Researcher: The target is archaeal prefoldin subunit beta.

Target sequence: MDVNSTTAKKIQELQVLEQNLQSLFAQKQSVQVELNEVKNALDELKKSGEEVYKIISGLMIKSSRESLIKEMEEKNKLFELRISSIEKQENIIDKRASEFRQEITSSLDKSNKKE

Starting minibinder: SPKRPKLIIMPVPESDPEEARELLSRIREFAESRGARVVVLTGPGDESDEEVIELLERFLEKLKELLEQ

Computed backbone of the complex, before any changes:
């Protein structure tokens, strides 16, 4: 196989990896929004008095401040784990993309030396 | 001691059309004008845009009842 055909396939594979990274970044940003909302809820719950309400099926129900704090702490942990998982996936794909970039650069440098 | 604002936790389906965002803004403004806080939690849901808007309109009505005295 010639170098230009192999390099073109590597460039196509790199484009797929970069699309996957963009998708993972979007997923991480969405989860970060949810995490920020939970952190804000915890902050407001710690400052609130006893009049705390939760909407359930379109009804406003007076709720236990302590129970909601515990629920929000559990959500916070789950969202942090989701973000950590996405970041591990990003690291794997980013490493592979970096390897393809090095291979492409090396192939182009060898082609230029031959002329 | 001074009365702390009422805190209201509102789950909202993840799909959020532009009209629903405007309605949420109005809900927050009304609550704040009456000394309450609304905290939104985005959650999963299959609700249509129309169903989300109806939910938010019902919530605004209930909020007015709670905060009118």
């Amino acid at each position: 196989m010639d170098v230009n055909s192999t390099t073109a396939k590597k460039i196509q594979e790199l484009q797929v990896l970069e699309q996957n990274l963009q998708s993972l970044f979007a997923q991480k940003q969405s989860v970060q929004v949810e995490l920020n909302e939970v952190k804000n809820a915890l902050d407001e719950l710690k400052k609130s008095g006893e009049e705390v309400y939760k909407i359930i099926s379109g009804l406003m129900i007076k709720s236990s401040r302590e129970s909601l704090i515990k629920e929000m702490e559990e959500k916070n942990k789950l969202f942090e784990l989701r973000i950590s998982s996405i970041e591990k996936q990003e690291n794997i794909i980013d490493k592979r993309a970096s390897e393809f970039r090095q291979e492409i650069t090396s192939s182009l440098d060898k082609s230029n030396k031959k002329e | 001691s001074p009365k702390r604002p009422k805190l209201i936790i509102m789950p909202v389906p993840e799909s959020d059309p532009e009209e629903a965002r405007e309605l949420l803004s109005r809900i927050r403004e009304f609550a704040e004008s009456r000394g309450a806080r609304v905290v939104v939690l985005t959650g999963p849901g299959d609700e249509s845009d129309e169903e989300v808007i109806e939910l938010l309109e019902r919530f605004l009505e209930k909020l007015k009842e709670l905060l009118e005295q």

Modeller: All structures and outcomes here come from a prediction model, not measurement, and real binding may differ.

Researcher: The first design makes L7R and L55Y. Binder L7 packs against target E44, L45, S48 and V52, and its backbone pairs with E51 and Y53; binder L55 grazes target G58. Is affinity gained or lost?

Modeller: Predicted affinity falls sharply, with no reliable bound structure. Arginine probably suits this partly greasy site poorly, though tyrosine may contribute.

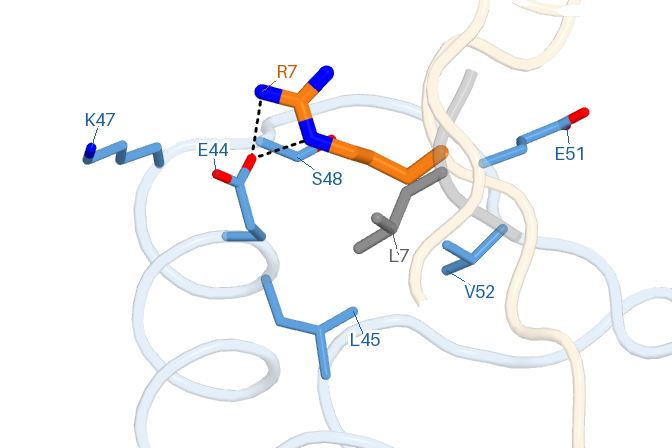
L7R near target E44, L45 and V52, with the old side chain gray, the new one orange and target residues blue. Here and below, any dashes link polar atoms that lie close in one sampled model; the text counts only contacts that most of the models share.

Researcher: Take P5S and R37K. Binder P5 has no stable contact, and R37 brushes target E44. Good or bad news?

Modeller: Good news: predicted binding rises, making this the working design. S5 forms a backbone hydrogen bond with target E51, and K37 packs against target E44. Serine has the backbone NH that proline lacks, which may extend the strand pairing, but either change could be responsible.

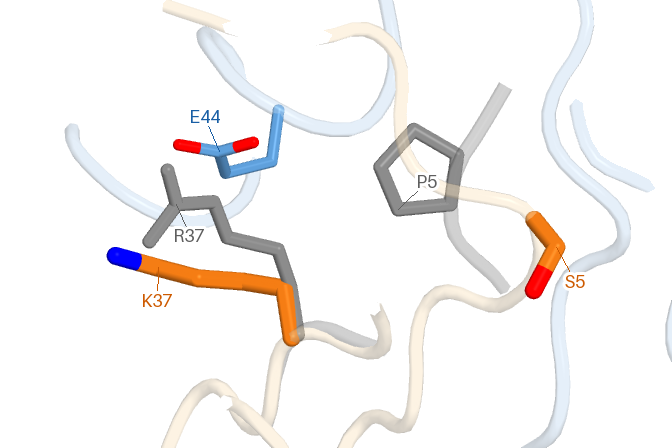
R37K and P5S, with target E44.

Researcher: Now S5A, L7N and I8V. S5 bonds to target E51, L7 rests against target L45, and I8 against target I55. Do they build on the working design or undermine it?

Modeller: They undermine it badly in the prediction, and no placement is trustworthy. Polar asparagine and smaller valine plausibly strip hydrophobic surface from the binding strand.

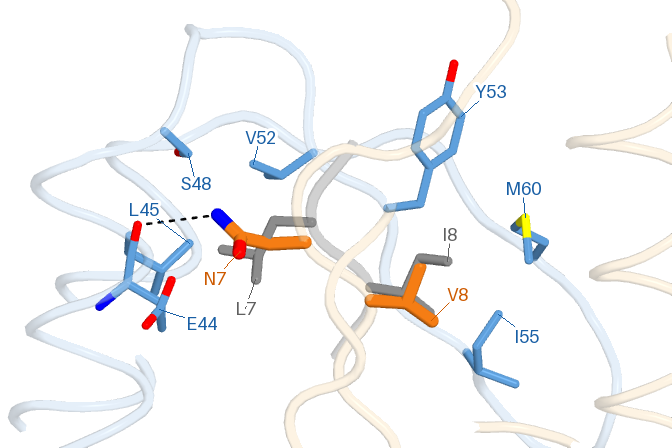
L7N and I8V near target L45, V52, Y53 and I55.

Researcher: Are K3T and L7H an improvement? K3 has no lasting contact, while L7 touches target E44, L45 and E50.

Modeller: No, a large predicted regression, with the binder's position uncertain. Since K3 contributes no contact, replacing leucine with a polar ring is the likelier cause.

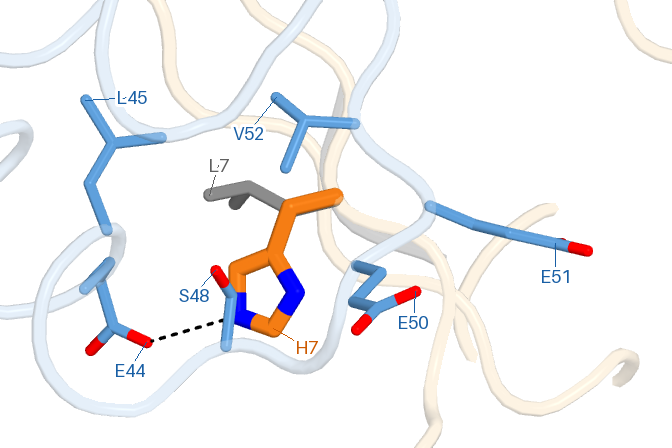
L7H near target E44, L45 and V52.

Researcher: What happens to affinity with L7W and F59V? L7 sits against target L45, and binder F59 against target I55.

Modeller: It is expected to drop steeply, and no convincing complex forms. Tryptophan may be too bulky for leucine's site, and valine too short to replace the ring.

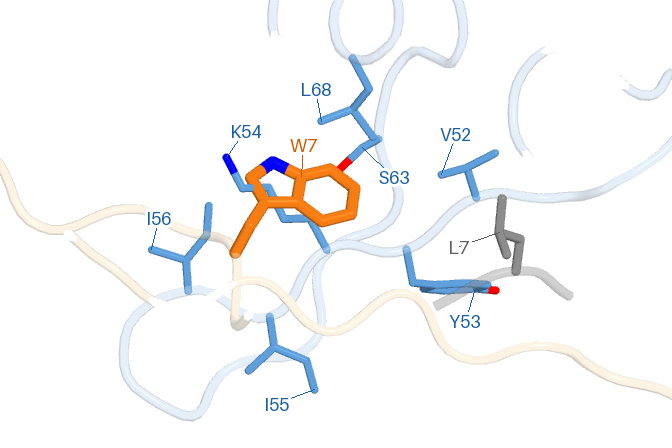
L7W laid onto the earlier design's pose, with target V52, Y53 and K54.

Researcher: What's the news on R4L, L7R and E14D? R4 skims target G49 and E50, L7 packs beside target L45, and E14 skims target S30.

Modeller: Bad: modelled binding suffers greatly, without a dependable pose. L7R recurs with different companions, which strengthens the suspicion against it.

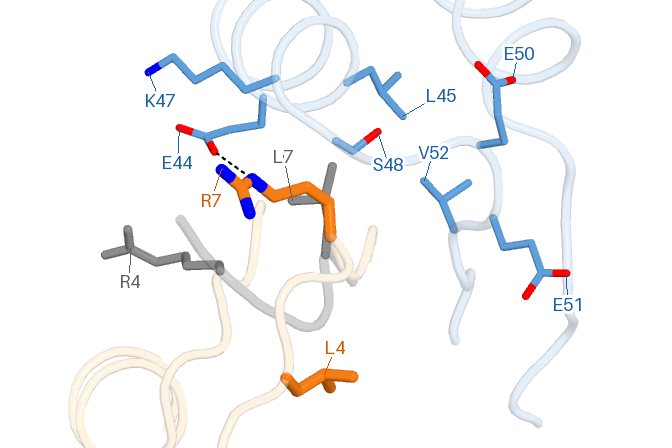
L7R and R4L near target E44, L45 and E50.

Researcher: Do S5D and L41K add to the working design or detract? S5 pairs with target E51; binder L41 nestles against target E37, V38 and M72.

Modeller: They detract heavily, leaving no credible predicted complex. Lysine brings charge to a hydrophobic patch, and aspartate may be repelled by target E51.

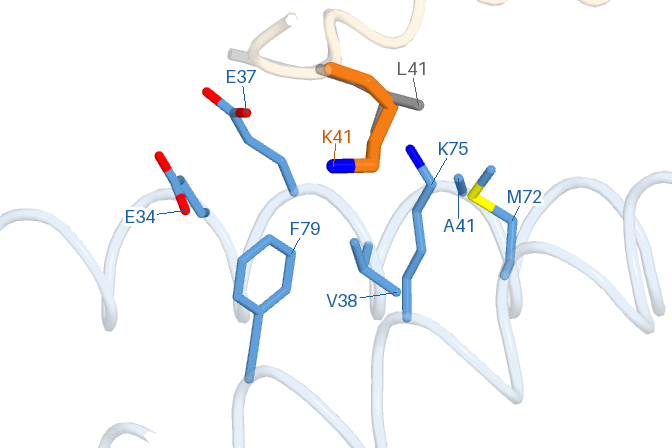
L41K near target E37, V38 and M72.

Researcher: Do M10T, E14H and K62Y improve things? M10 touches target I55, E14 grazes target S30, and K62 grazes target G58 and M60.

Modeller: No, predicted binding is worse. T10 still touches target I55, H14 makes only glancing contacts, and Y62 packs against target G58 and L59, hydrogen bonding to the G58 backbone. S5 loses its backbone bond. Threonine may cover I55 less well, but the contacts don't settle it.

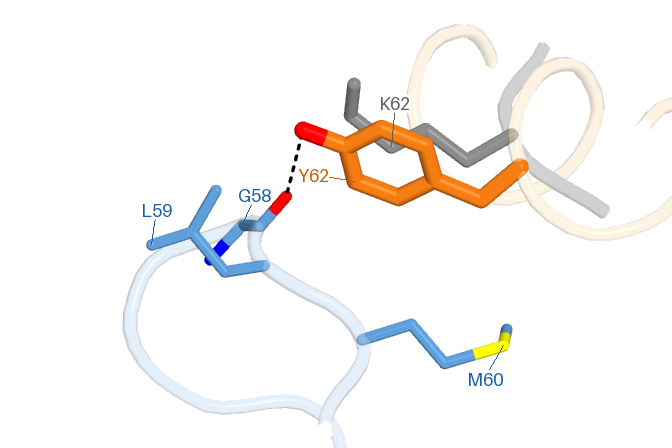
K62Y near target G58, L59 and M60.

Researcher: Consider R4Y, E14R and G43P. These loop residues only brush the target: R4 at G49 and E50, E14 at S30, G43 at E34. More affinity or less?

Modeller: More, the model predicts, and all three carry forward. Y4 and R14 make no stable contact, and P43 only skims target E34. Binder K6 and I8 pick up packing against target E51 and Y53 while S5 loses its bond, but that also happens in the previous design. Contacts don't explain the gain; proline might stiffen its loop.

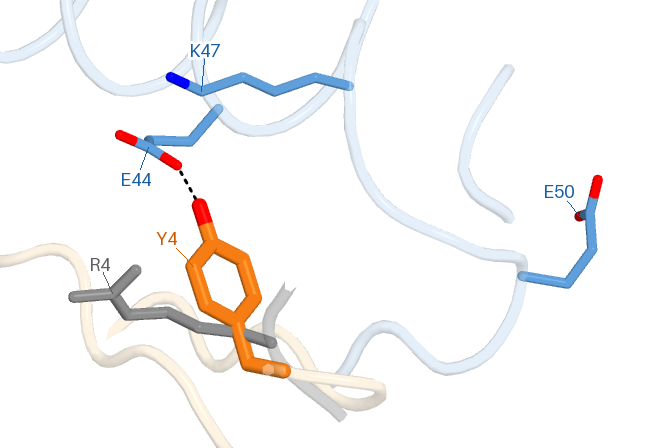
R4Y near target E44, K47 and E50.

Researcher: Are L41N and T42Y welcome news or unwelcome? L41 covers target V38 and M72, and T42 hydrogen bonds with target E37.

Modeller: Unwelcome: predicted binding suffers severely, with no settled pose. Asparagine gives up hydrophobic packing, and tyrosine probably cannot reproduce threonine's short-range hydrogen bonding.

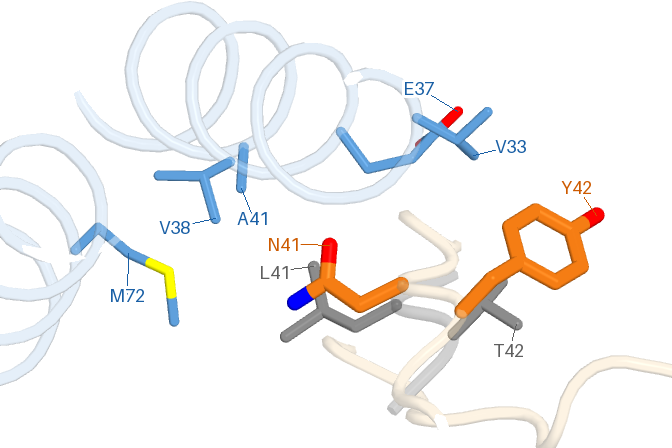
L41N and T42Y near target E37, V38 and M72.

Researcher: Do V39H and P44V strengthen or undercut the working design? V39 packs against target A41 and E44; binder P44 grazes target E34.

Modeller: They greatly undercut predicted binding, and placement is unreliable. Histidine may crowd the target helix, or losing proline may loosen the binder's loop.

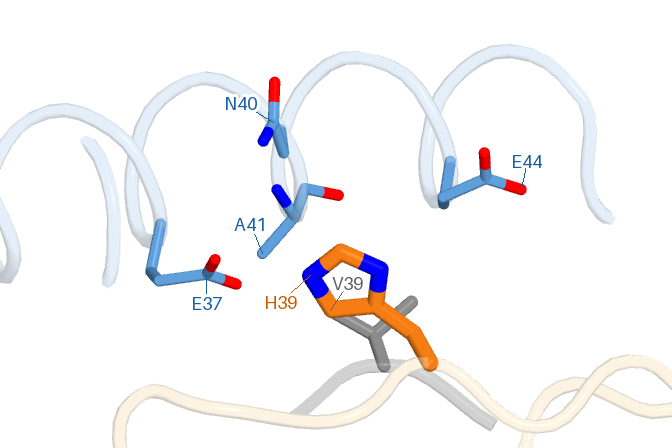
V39H near target N40, A41 and E44.

Researcher: Is Y4R with L7R an improvement? Y4 has no steady partner, and L7 contacts target E44, L45, S48 and V52.

Modeller: No, a major computed regression, with no believable complex. Y4R merely restores the starting residue, so L7R is again the main suspect.

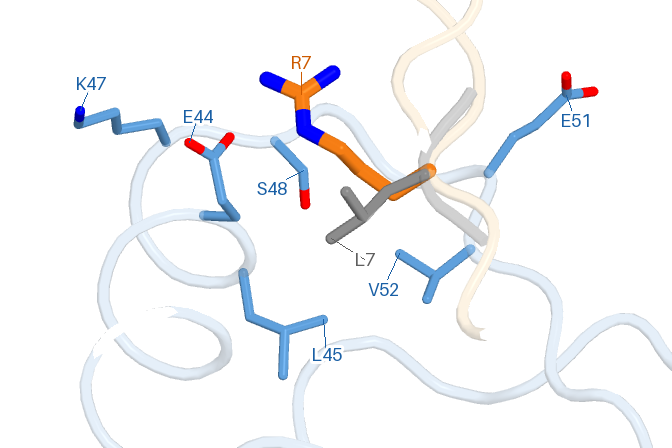
L7R near target E44, L45, S48 and V52.

Researcher: Which way does affinity move with L41A and F59I? L41 packs against target E37, V38 and M72, and F59 against target I55.

Modeller: Far down, in the prediction. A41 of the binder scarcely reaches the target, T42 loses a hydrogen bond to target E37, and I59 still touches target I55. Alanine probably leaves the patch underfilled, though losing the ring may matter too.

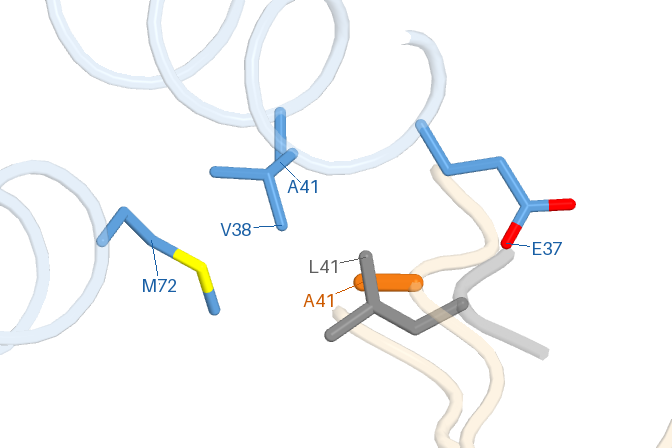
L41A near target E37, V38, A41 and M72.

Researcher: What news of L7I, V40K and L41V? L7 meets target L45 and V52, V40 brushes target E37, and L41 meets target V38 and M72.

Modeller: Bad: expected binding falls greatly, and the pose is uncertain. Isoleucine and valine remain hydrophobic, so leucine's shape and reach may matter, although the added lysine clouds that reading.

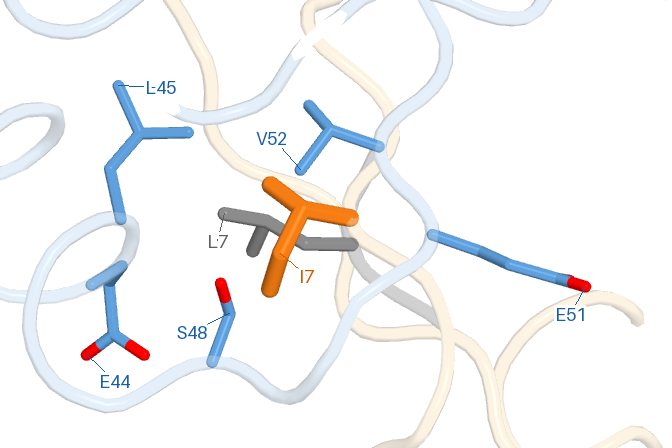
L7I near target E44, L45 and V52.

Researcher: Do Y4L, V39L and F59Q advance the working design or set it back? Y4 lacks stable contacts, V39 touches target A41 and E44, and F59 touches target I55.

Modeller: Predicted binding is set far back. L39 and Q59 keep those partners and L4 reaches target E50, while I8 loses target Y53. That hardly explains so large a drop; glutamine may cover I55 poorly, or leucine may crowd the helix.

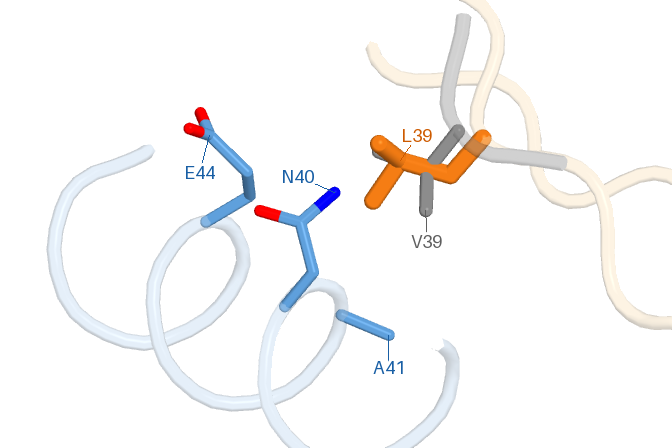
V39L near target N40, A41 and E44.

Researcher: Do P11E and F59Y improve binding? Both old residues pack against target I55.

Modeller: Yes, a predicted improvement, and both are kept. E11 forms salt bridges with target K54 and K75, packs against I56 and makes a backbone hydrogen bond with I55, despite the like charge of target E71 nearby. Y59 retains I55, adds target G58 and hydrogen bonds to the backbone of target S57. Replacing proline probably extends the strand pairing, while tyrosine keeps the ring and adds a hydroxyl. Their separate contributions are unknown.

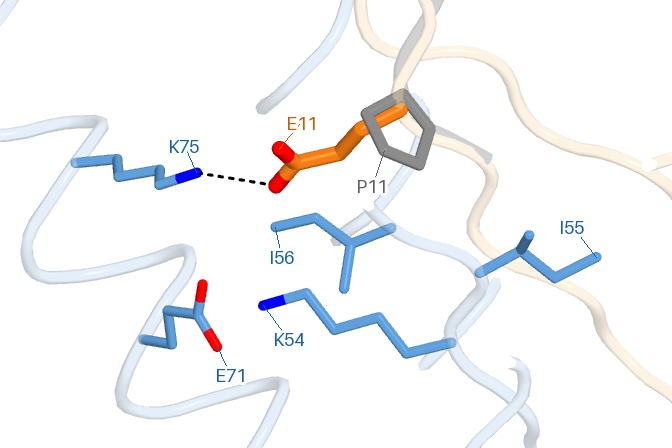
P11E near target K54, I55, I56, E71 and K75.

Researcher: Do K62L and L63V raise or lower affinity? K62 skims target G58 and M60; L63 packs against target I55 and M60.

Modeller: They raise predicted affinity and join the working design. L62 packs against target L59 and M60, V63 keeps only light contact, and Y59 gains a hydrogen bond to the backbone of target G58. Leucine plausibly fits this hydrophobic surface better than lysine or the earlier tyrosine, offsetting valine's reduced packing.

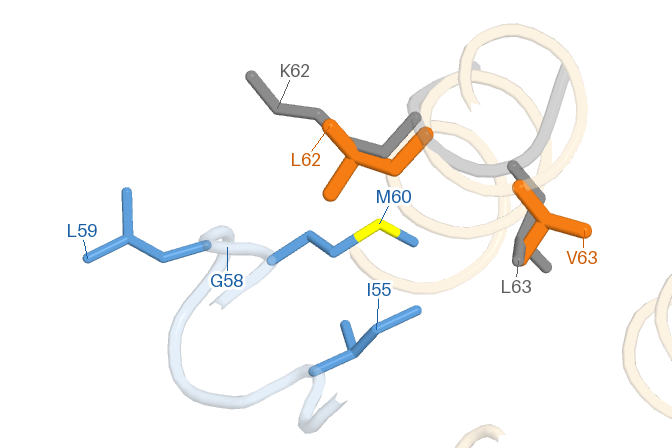
K62L and L63V near target I55, G58, L59 and M60.

Researcher: Good or bad news from A20V and E22R? Both sit in the binder's first helix without stable target contacts.

Modeller: Neutral news: predicted binding is about the same, so neither is kept. The new side chains also stay clear of the target, which probably explains it.

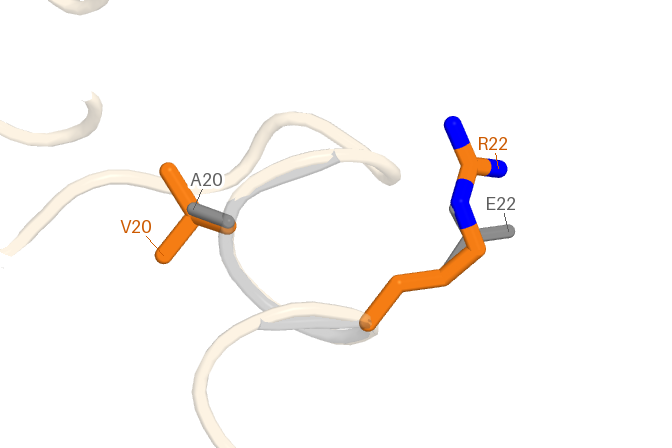
A20V and E22R, with no target residue close enough to draw.

Researcher: Do V39I and V63R build on the working design or undermine it? V39 packs against target A41 and E44, and V63 grazes target I55 and M60.

Modeller: They undermine predicted binding severely, leaving no reliable pose. Arginine puts charge beside hydrophobic residues, and isoleucine may crowd the helix, as histidine and leucine might.

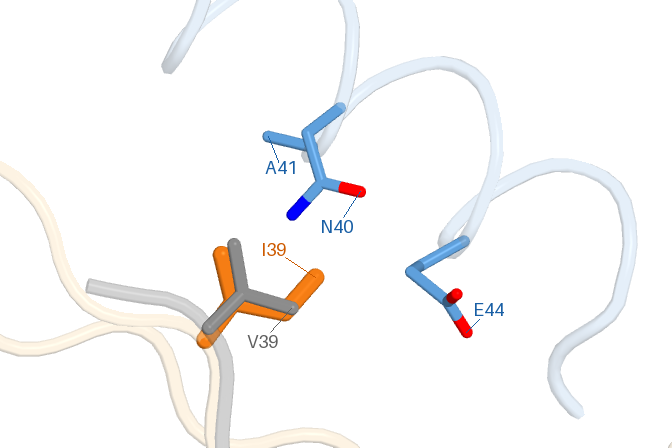
V39I near target N40, A41 and E44.

Researcher: Which design is best overall, and what does this target want?

Modeller: The one carrying R4Y, P5S, P11E, E14R, R37K, G43P, F59Y, K62L and L63V, with a confidently modelled interface and far better predicted binding than the start: SPKYSKLIIMEVPRSDPEEARELLSRIREFAESRGAKVVVLTPPGDESDEEVIELLERYLELVKELLEQ

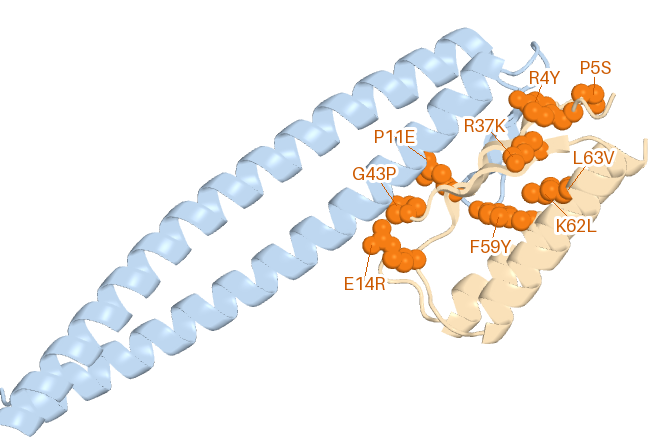
The final complex, with the target pale blue, the binder pale orange and changed side chains as orange spheres.

Modeller: The predictions favor a binder strand whose residues 7, 9 and 11 pair backbones with target E51, Y53 and I55. They favor leucine at 7 against target L45 and V52, and glutamate at 11 beside target K54 and K75. Along the target's helical surface, they favor compact valine at 39, leucine at 41 against V38 and M72, and threonine at 42 bonding with E37. Binder R14 also ends up hydrogen bonded to target S30.

From the binder's second helix, they favor an aromatic ring at 59 over target I55, and leucines at 62 and 66 against target M60. They disfavor replacing either leucine at 7 or 41, enlarging 39, losing the ring at 59 and placing charge at 63. Changes always come in groups here, so each single-position preference is an inference.